# Side-chain edits in a minibinder against peroxynitrite isomerase

The target is peroxynitrite isomerase.

Target sequence: MIEIPTDLPADLVPLSWLIGVWEGTGVIDYEADGRTFSGEFAHSVSFSHDGGDFLNYSARAWLLDGDDRRPLVSETGYWRVPRPATDADAGPALLPPTEAAPPRTADDVETLRTAEGGFPLEVSLAHSNGVLELYLGQVRGPRIDLASDAVVRTAGAKPYASATRIYGLVDDHLLWAWDIAAFGRELASHASARLARAE

Starting binder sequence: SSFSIAVRFFLDTLEETLANPNDNEEYKDMIIEFIKAELRNYTAEQIEAMMAELRRRAADSPNPAFVEEILRVFQERKEELERQ

This is the structural model for those sequences.
Amino acid sequence: MIEIPTDLPADLVPLSWLIGVWEGTGVIDYEADGRTFSGEFAHSVSFSHDGGDFLNYSARAWLLDGDDRRPLVSETGYWRVPRPATDADAGPALLPPTEAAPPRTADDVETLRTAEGGFPLEVSLAHSNGVLELYLGQVRGPRIDLASDAVVRTAGAKPYASATRIYGLVDDHLLWAWDIAAFGRELASHASARLARAE
Amino acid sequence: SSFSIAVRFFLDTLEETLANPNDNEEYKDMIIEFIKAELRNYTAEQIEAMMAELRRRAADSPNPAFVEEILRVFQERKEELERQ
């Protein structure tokens, strides 16, 4: 990342360390229902914002097979610190706010802090293969813990029931670990990655 | 014994982390939590083999106290599994 916003919205401050482009590698190591998956992948993750209270997120991966790169499932969505909606907030859908309000402040965001010392986090994701996920969790400093609250699959999607994720910033690298319940197997580790900020 | 691709990736990540001197307590706590999460995937025998390899890779670490702390986390998980 080479640019730092001069007017970062207060609601994004707990997530500010994510903002930018991350690139690196990860590994898949998983077995379920007689299927074995093992490999290394190249990985690219992007977090951006438009001045609102959410981050735009996208992630891509390619299985590394000798000199070949084979696309894996992509995902995209939104990351935000949730709060109760008011008449000053937009929505649902394209409905406009019905009240005016001053810009939210650091004090407003601080009211959202949990007893554990972090902030609640909602992450809504769409996979490129017919899986939709809602994660709930929290951010504490440079650490995020997520557990799926709902998973929806289109008729053609492969079995995928639930997931957890951990993200952390370690030595200027974004690390994540991803556990899944897929193919009838209970929740188990399947992939992890380590990404550097892209220059 | 040979290590799976996941174990190799994990050990490589730890080795790189331990090569950098950093005494920030929140940073160290976060690393410990990632280790605990990863260790849930392994048997006591695998953990013992990983401890031996980590000792070799981190022998010259600029942060030997943190290396010992990490090895203690491995040992605690191994003992927990052996009680089952």

All structures and effects on binding described here are computed, not measured.

## 1. A37R

Binder A37, in helix 2, only grazes target I166. Replacing it with arginine has a positive predicted effect, and the mutant becomes the parent, the design on which the next edit is made and against which it is judged. R37 lies against target I166, hydrogen-bonds to T164 and forms a salt bridge with D179. Elsewhere, binder N20 gains a hydrogen bond to target D171, and binder E16 settles against target R194. Arginine's reach and charge plausibly help in this background, though the distant adjustments may also contribute.

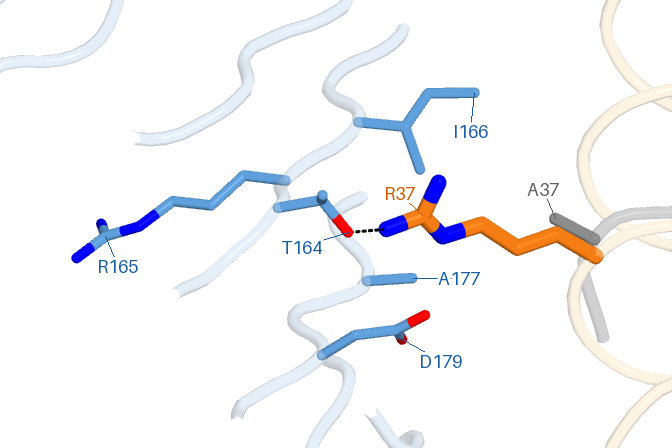
A37R beside target T164, I166 and D179, with the old side chain gray, the new one orange and target residues blue. Here and below, any dashes link polar atoms that lie close in one sampled model; the discussion ignores those that don't recur across predictions.

## 2. I5M/I31W

Binder I5, in helix 1, rests on target V27, G39 and E40, while binder I31, in helix 2, meets target V170. The predicted effect is strongly negative, and the parent stays. The mutant cannot be placed reliably on the target, so it offers no contacts to interpret. A bulky tryptophan may crowd the interface, or a flexible methionine may fit less snugly, but neither edit can be singled out.

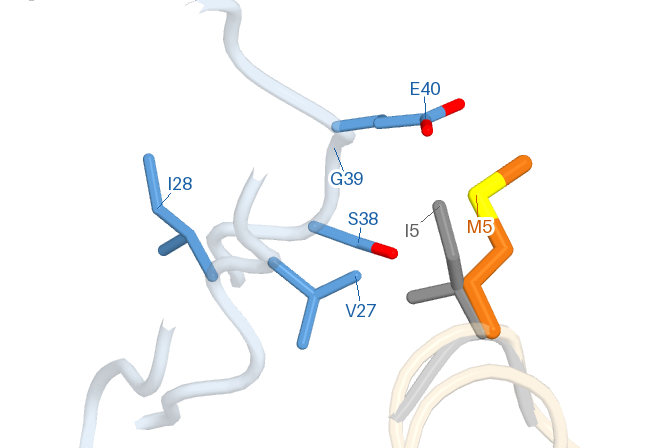
I5M near target V27, G39 and E40, with the mutant superposed on the parent's pose.

## 3. Y27E

In helix 2, binder Y27 lies against target V170 and D171 and hydrogen-bonds to the latter. Glutamate here has a large positive predicted effect and is carried forward. E27 still touches V170 and hydrogen-bonds to the backbone of D171, while binder N20 loses its packing against that residue. A carboxylate is a good partner for a backbone NH, which may be part of the reason. The contacts do not explain the size of the gain, however, especially for an acid placed near target D171 and D172.

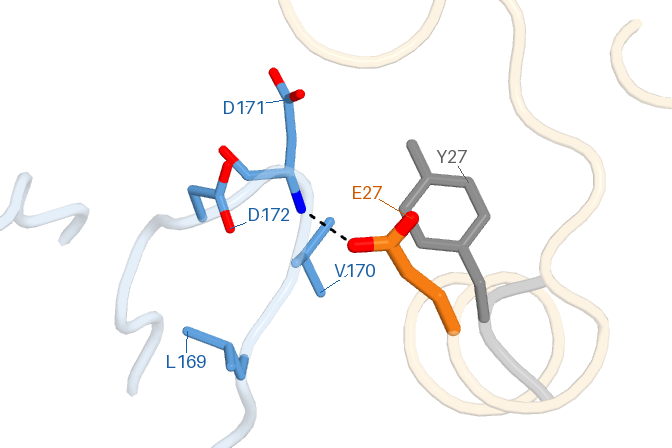
Y27E with target L169, V170, D171 and D172.

## 4. M30I

Binder M30, also in helix 2, contacts target P142, R143, G168 and V170. With isoleucine the predicted effect is positive, giving a new parent. I30 keeps these partners except G168, and binder I5 gains contact with target D29. The benefit may come from covering much the same patch with a stiffer hydrophobic side chain, which has less freedom to lose on binding.

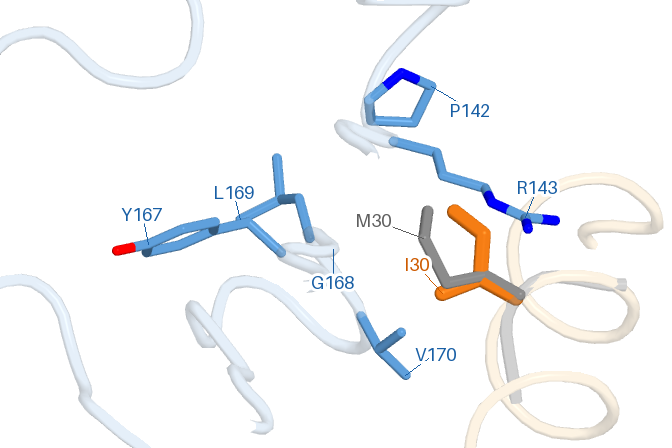
M30I among target P142, R143, G168 and V170.

## 5. F34Q

From helix 2, the ring of binder F34 covers target strand residues I166, Y167, G168, L175, W176 and A177. The change to glutamine is strongly negative in the prediction and is discarded. Q34 makes no lasting contact with the target, and the binder adopts a different pose. This suggests that the ring anchors the helix on a largely nonpolar surface, where an amide would be poorly compensated for giving up its water.

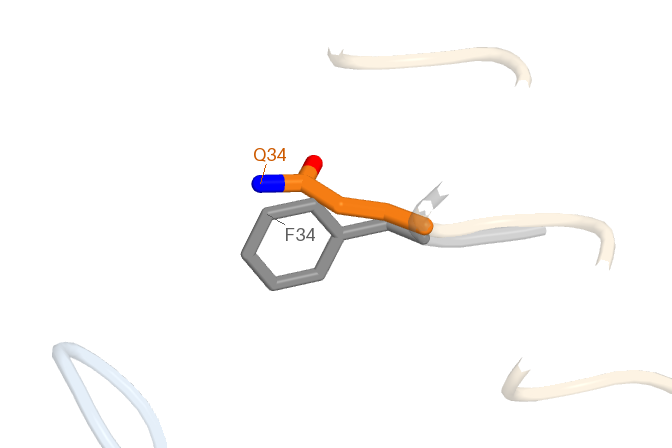
F34Q with the parent superposed on the mutant's pose and no target residue near enough to draw.

## 6. I5V/F34D

Binder I5 touches target V27, D29 and G39 in this parent, and binder F34 occupies its patch around target I166 and L175. Together the edits have a large negative predicted effect, so neither is kept. No dependable model of the complex emerges. A charge on the nonpolar patch is the likelier cause, given the result for F34Q, but the shorter valine is not tested alone and may add to the loss.

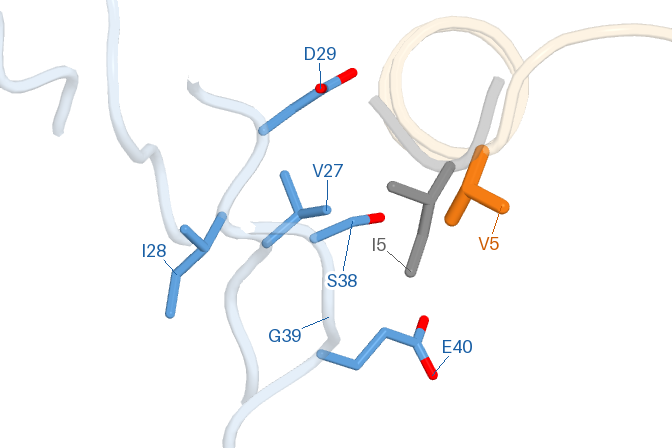
I5V near target V27, D29 and G39, with the mutant overlaid on the parent's pose.

## 7. A6R

Binder A6 sits in helix 1 against target D29. Arginine is predicted to be about neutral, and the parent retains alanine. R6 touches target V27 as well as D29 and hydrogen-bonds to S189, while binder I5 loses its contact with D29. The cost of ordering a long, well-hydrated side chain may cancel what the added contacts provide.

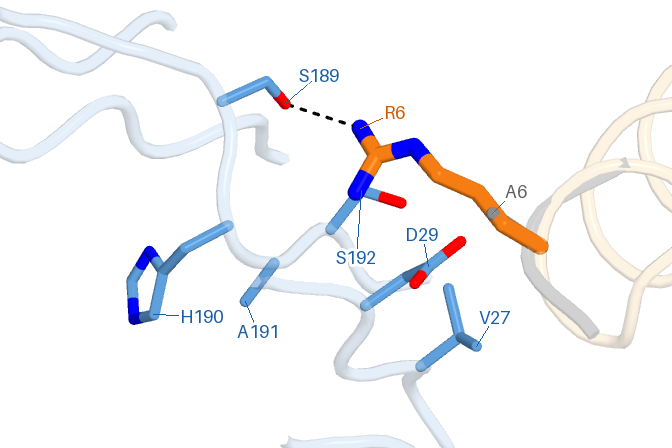
A6R with target V27, D29 and S189.

## 8. D23L/I31L

Binder D23, in the loop between helices 1 and 2, has no persistent partner on the target; binder I31 leans on target V170. The pair has a positive predicted effect, and both edits enter the parent. L23 now lies against target D171, whereas L31 only brushes V170 and L175. Binder N20 and I30 gain contact with target D171 and G168 respectively, binder R40 hydrogen-bonds to target S189, and binder I5 leaves target D29. Removing a negative charge beside the target's acidic loop could help, as could leucine's preference for a helix at position 31. Their shares cannot be separated.

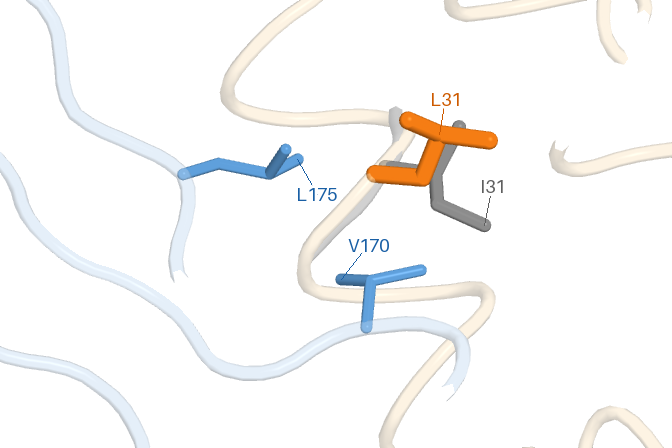
I31L beside target V170 and L175.

## 9. A6L/F34W

Binder A6 contacts target D29, and binder F34 spans the target strands at I166–G168 and L175–A177. Enlarging both gives a negative predicted effect, and the parent stands. L6 still meets D29, but W34 retains only I166 and L175. Binder E38 gains a hydrogen bond to target S192 as binder R40 loses its bond to S189. The reduced packing suggests that an indole fits this patch less well than a phenyl ring, although a cost from leucine cannot be excluded.

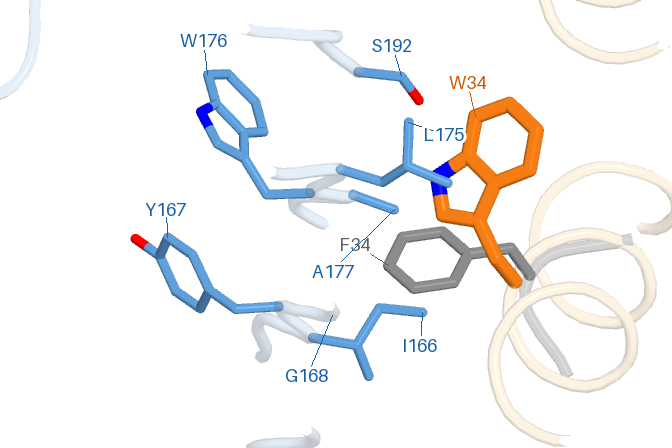
F34W with target I166–G168, L175–A177 and S192.

## 10. R37A

Binder R37 rests on target I166, with a hydrogen bond to T164 and a salt bridge to D179. Returning it to alanine leaves the prediction essentially unchanged, and arginine stays in the parent. A37 makes only glancing contact with I166, and binder R40 loses its hydrogen bond to target S189. The contacts do not explain why this costs so little when A37R is positive in the starting design. Perhaps the intervening edits hold helix 2 well enough to make arginine dispensable.

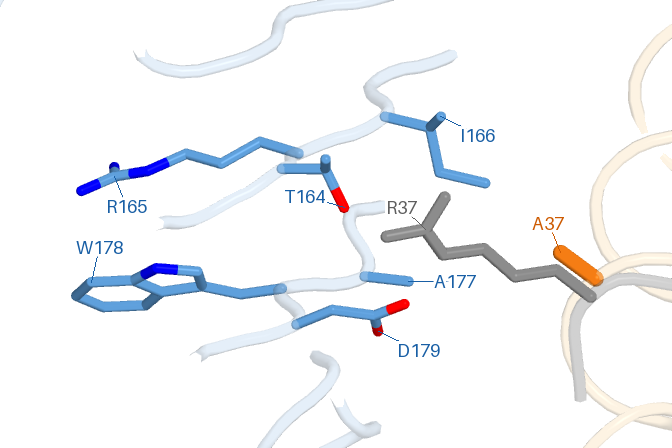
R37A near target T164, I166 and D179.

## 11. N41S

Further along helix 2, binder N41 hydrogen-bonds to target S189. The predicted effect of serine is neutral, and the edit is not adopted. S41 scarcely reaches S189, and binder R40 loses both its salt bridge to target D179 and its hydrogen bond to S189. These polar links probably contribute little on balance, since water can take the place of either partner.

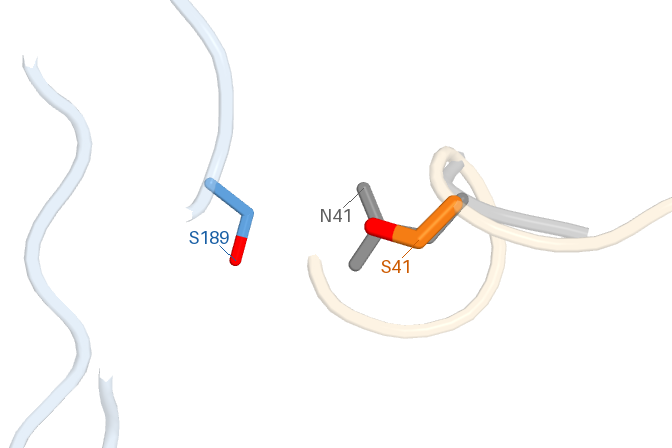
N41S beside target S189.

## 12. F9D

Binder F9 projects from helix 1 onto target T25, G26, V27 and A193. For the aspartate mutant the predicted effect is negative, so phenylalanine remains. D9 touches target T25, hydrogen-bonds to its side chain and backbone, and forms a salt bridge with R194. Nearby contacts rearrange: binder I5 trades target G39 and E40 for L64, binder A6 leaves target D29, and binder S4 and the A6 backbone hydrogen-bond to target E40. The new polar bonds apparently fail to repay the loss of a ring lying across the strands.

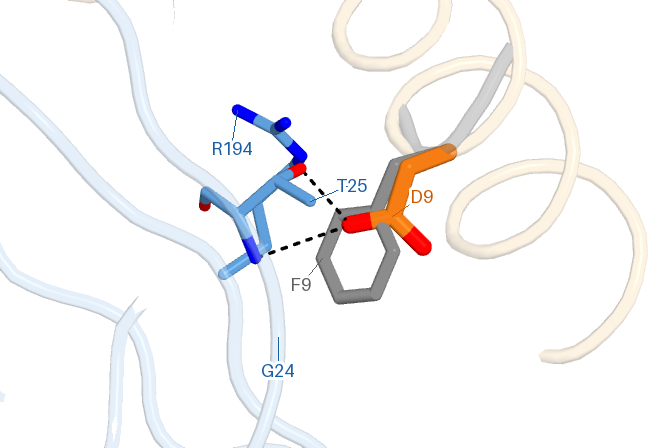
F9D with target G24, T25 and R194, the parent superposed on the mutant's pose.

## 13. E33D

Binder E33, in helix 2, lies alongside target R143. Shortening it to aspartate has no appreciable predicted effect, and the parent is unchanged. D33 keeps the contact and forms a salt bridge with R143. Either acid seems adequate beside this flexible positive side chain, perhaps because water screens the ion pair.

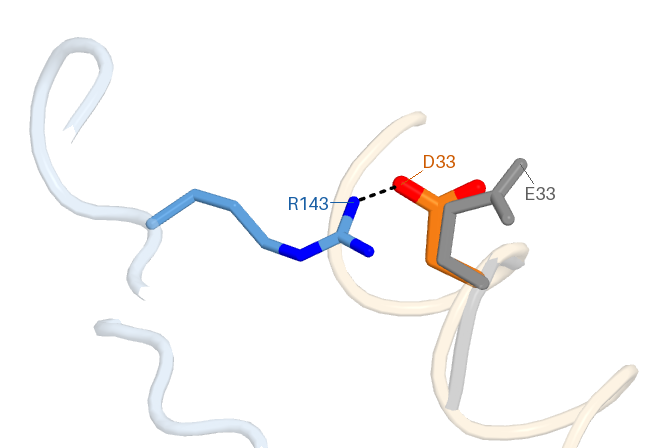
E33D next to target R143.

## 14. T13W

In helix 1, binder T13 touches target R194. Tryptophan comes out about neutral in the prediction and is not retained. W13 reaches target L175 as well as R194, and binder E16 gains packing against R194. However, binder I30 loses target G168, and binder R40 loses its hydrogen bond to S189. There appears to be room for a large ring, with local gains possibly offset along helix 2.

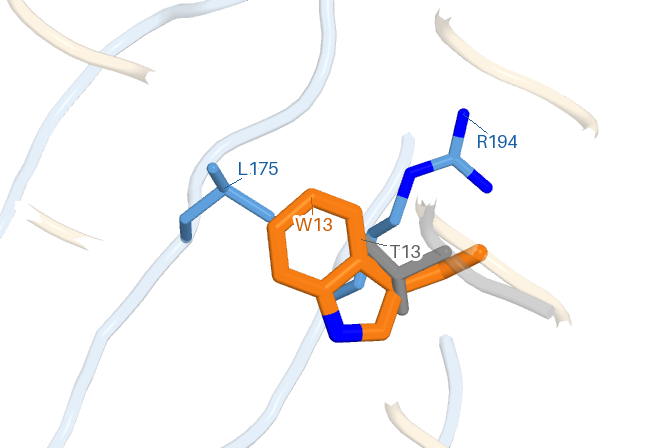
T13W with target L175 and R194.

## 15. A6R

Binder A6, still against target D29, is changed to arginine again, now in a parent carrying D23L/I31L. The predicted effect is once more neutral, and alanine stays. R6 contacts target V27 and D29 and hydrogen-bonds to S189, while binder R40 and N41 lose their bonds to that serine. The edit may simply exchange partners at S189.

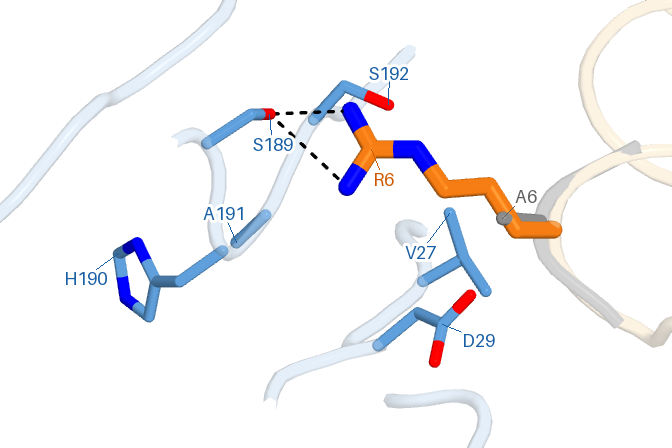
A6R in the later parent, with target V27, D29 and S189.

## The resulting design and what the target wants

The best design carries D23L/Y27E/M30I/I31L/A37R, whose combined predicted effect relative to the start is strongly positive, and its interface is modelled with confidence.

Final binder sequence: SSFSIAVRFFLDTLEETLANPNLNEEEKDILIEFIKRELRNYTAEQIEAMMAELRRRAADSPNPAFVEEILRVFQERKEELERQ

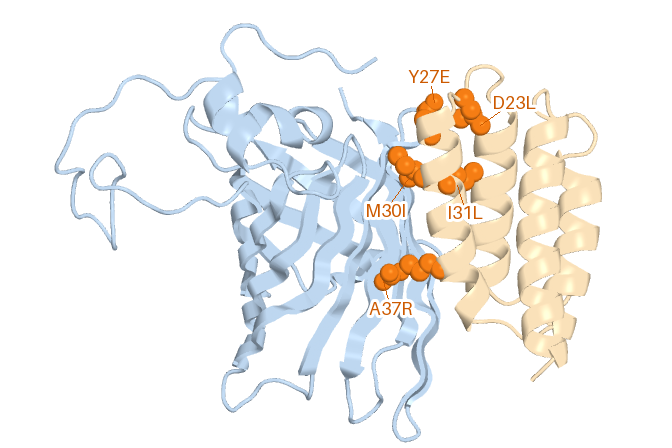
The whole final complex, with the target pale blue, the binder pale orange and side chains that differ from the start as orange spheres.

The predictions favor phenylalanine at binder positions 34 and 9, the first on the target strands around I166 and L175, the second across T25–V27 and A193. They also favor glutamate over tyrosine at 27, by the backbone of target D171, and isoleucine over methionine at 30, against target P142, R143 and V170. Leucines at 23 and 31 are favored as a pair. Isoleucine is the cautious choice at 5, which is never edited alone.

Arginine at binder position 37 is predicted to help the starting design but is dispensable later, and positions 6, 13, 33 and 41 tolerate the single edits tried. The changes to avoid are polar or charged replacements for either phenylalanine and, on the less certain evidence of paired edits, tryptophan at 31 or 34. Overall, the predictions favor well-fitted nonpolar cover of the target's strands, and an extra hydrogen bond or salt bridge does not reliably improve on it.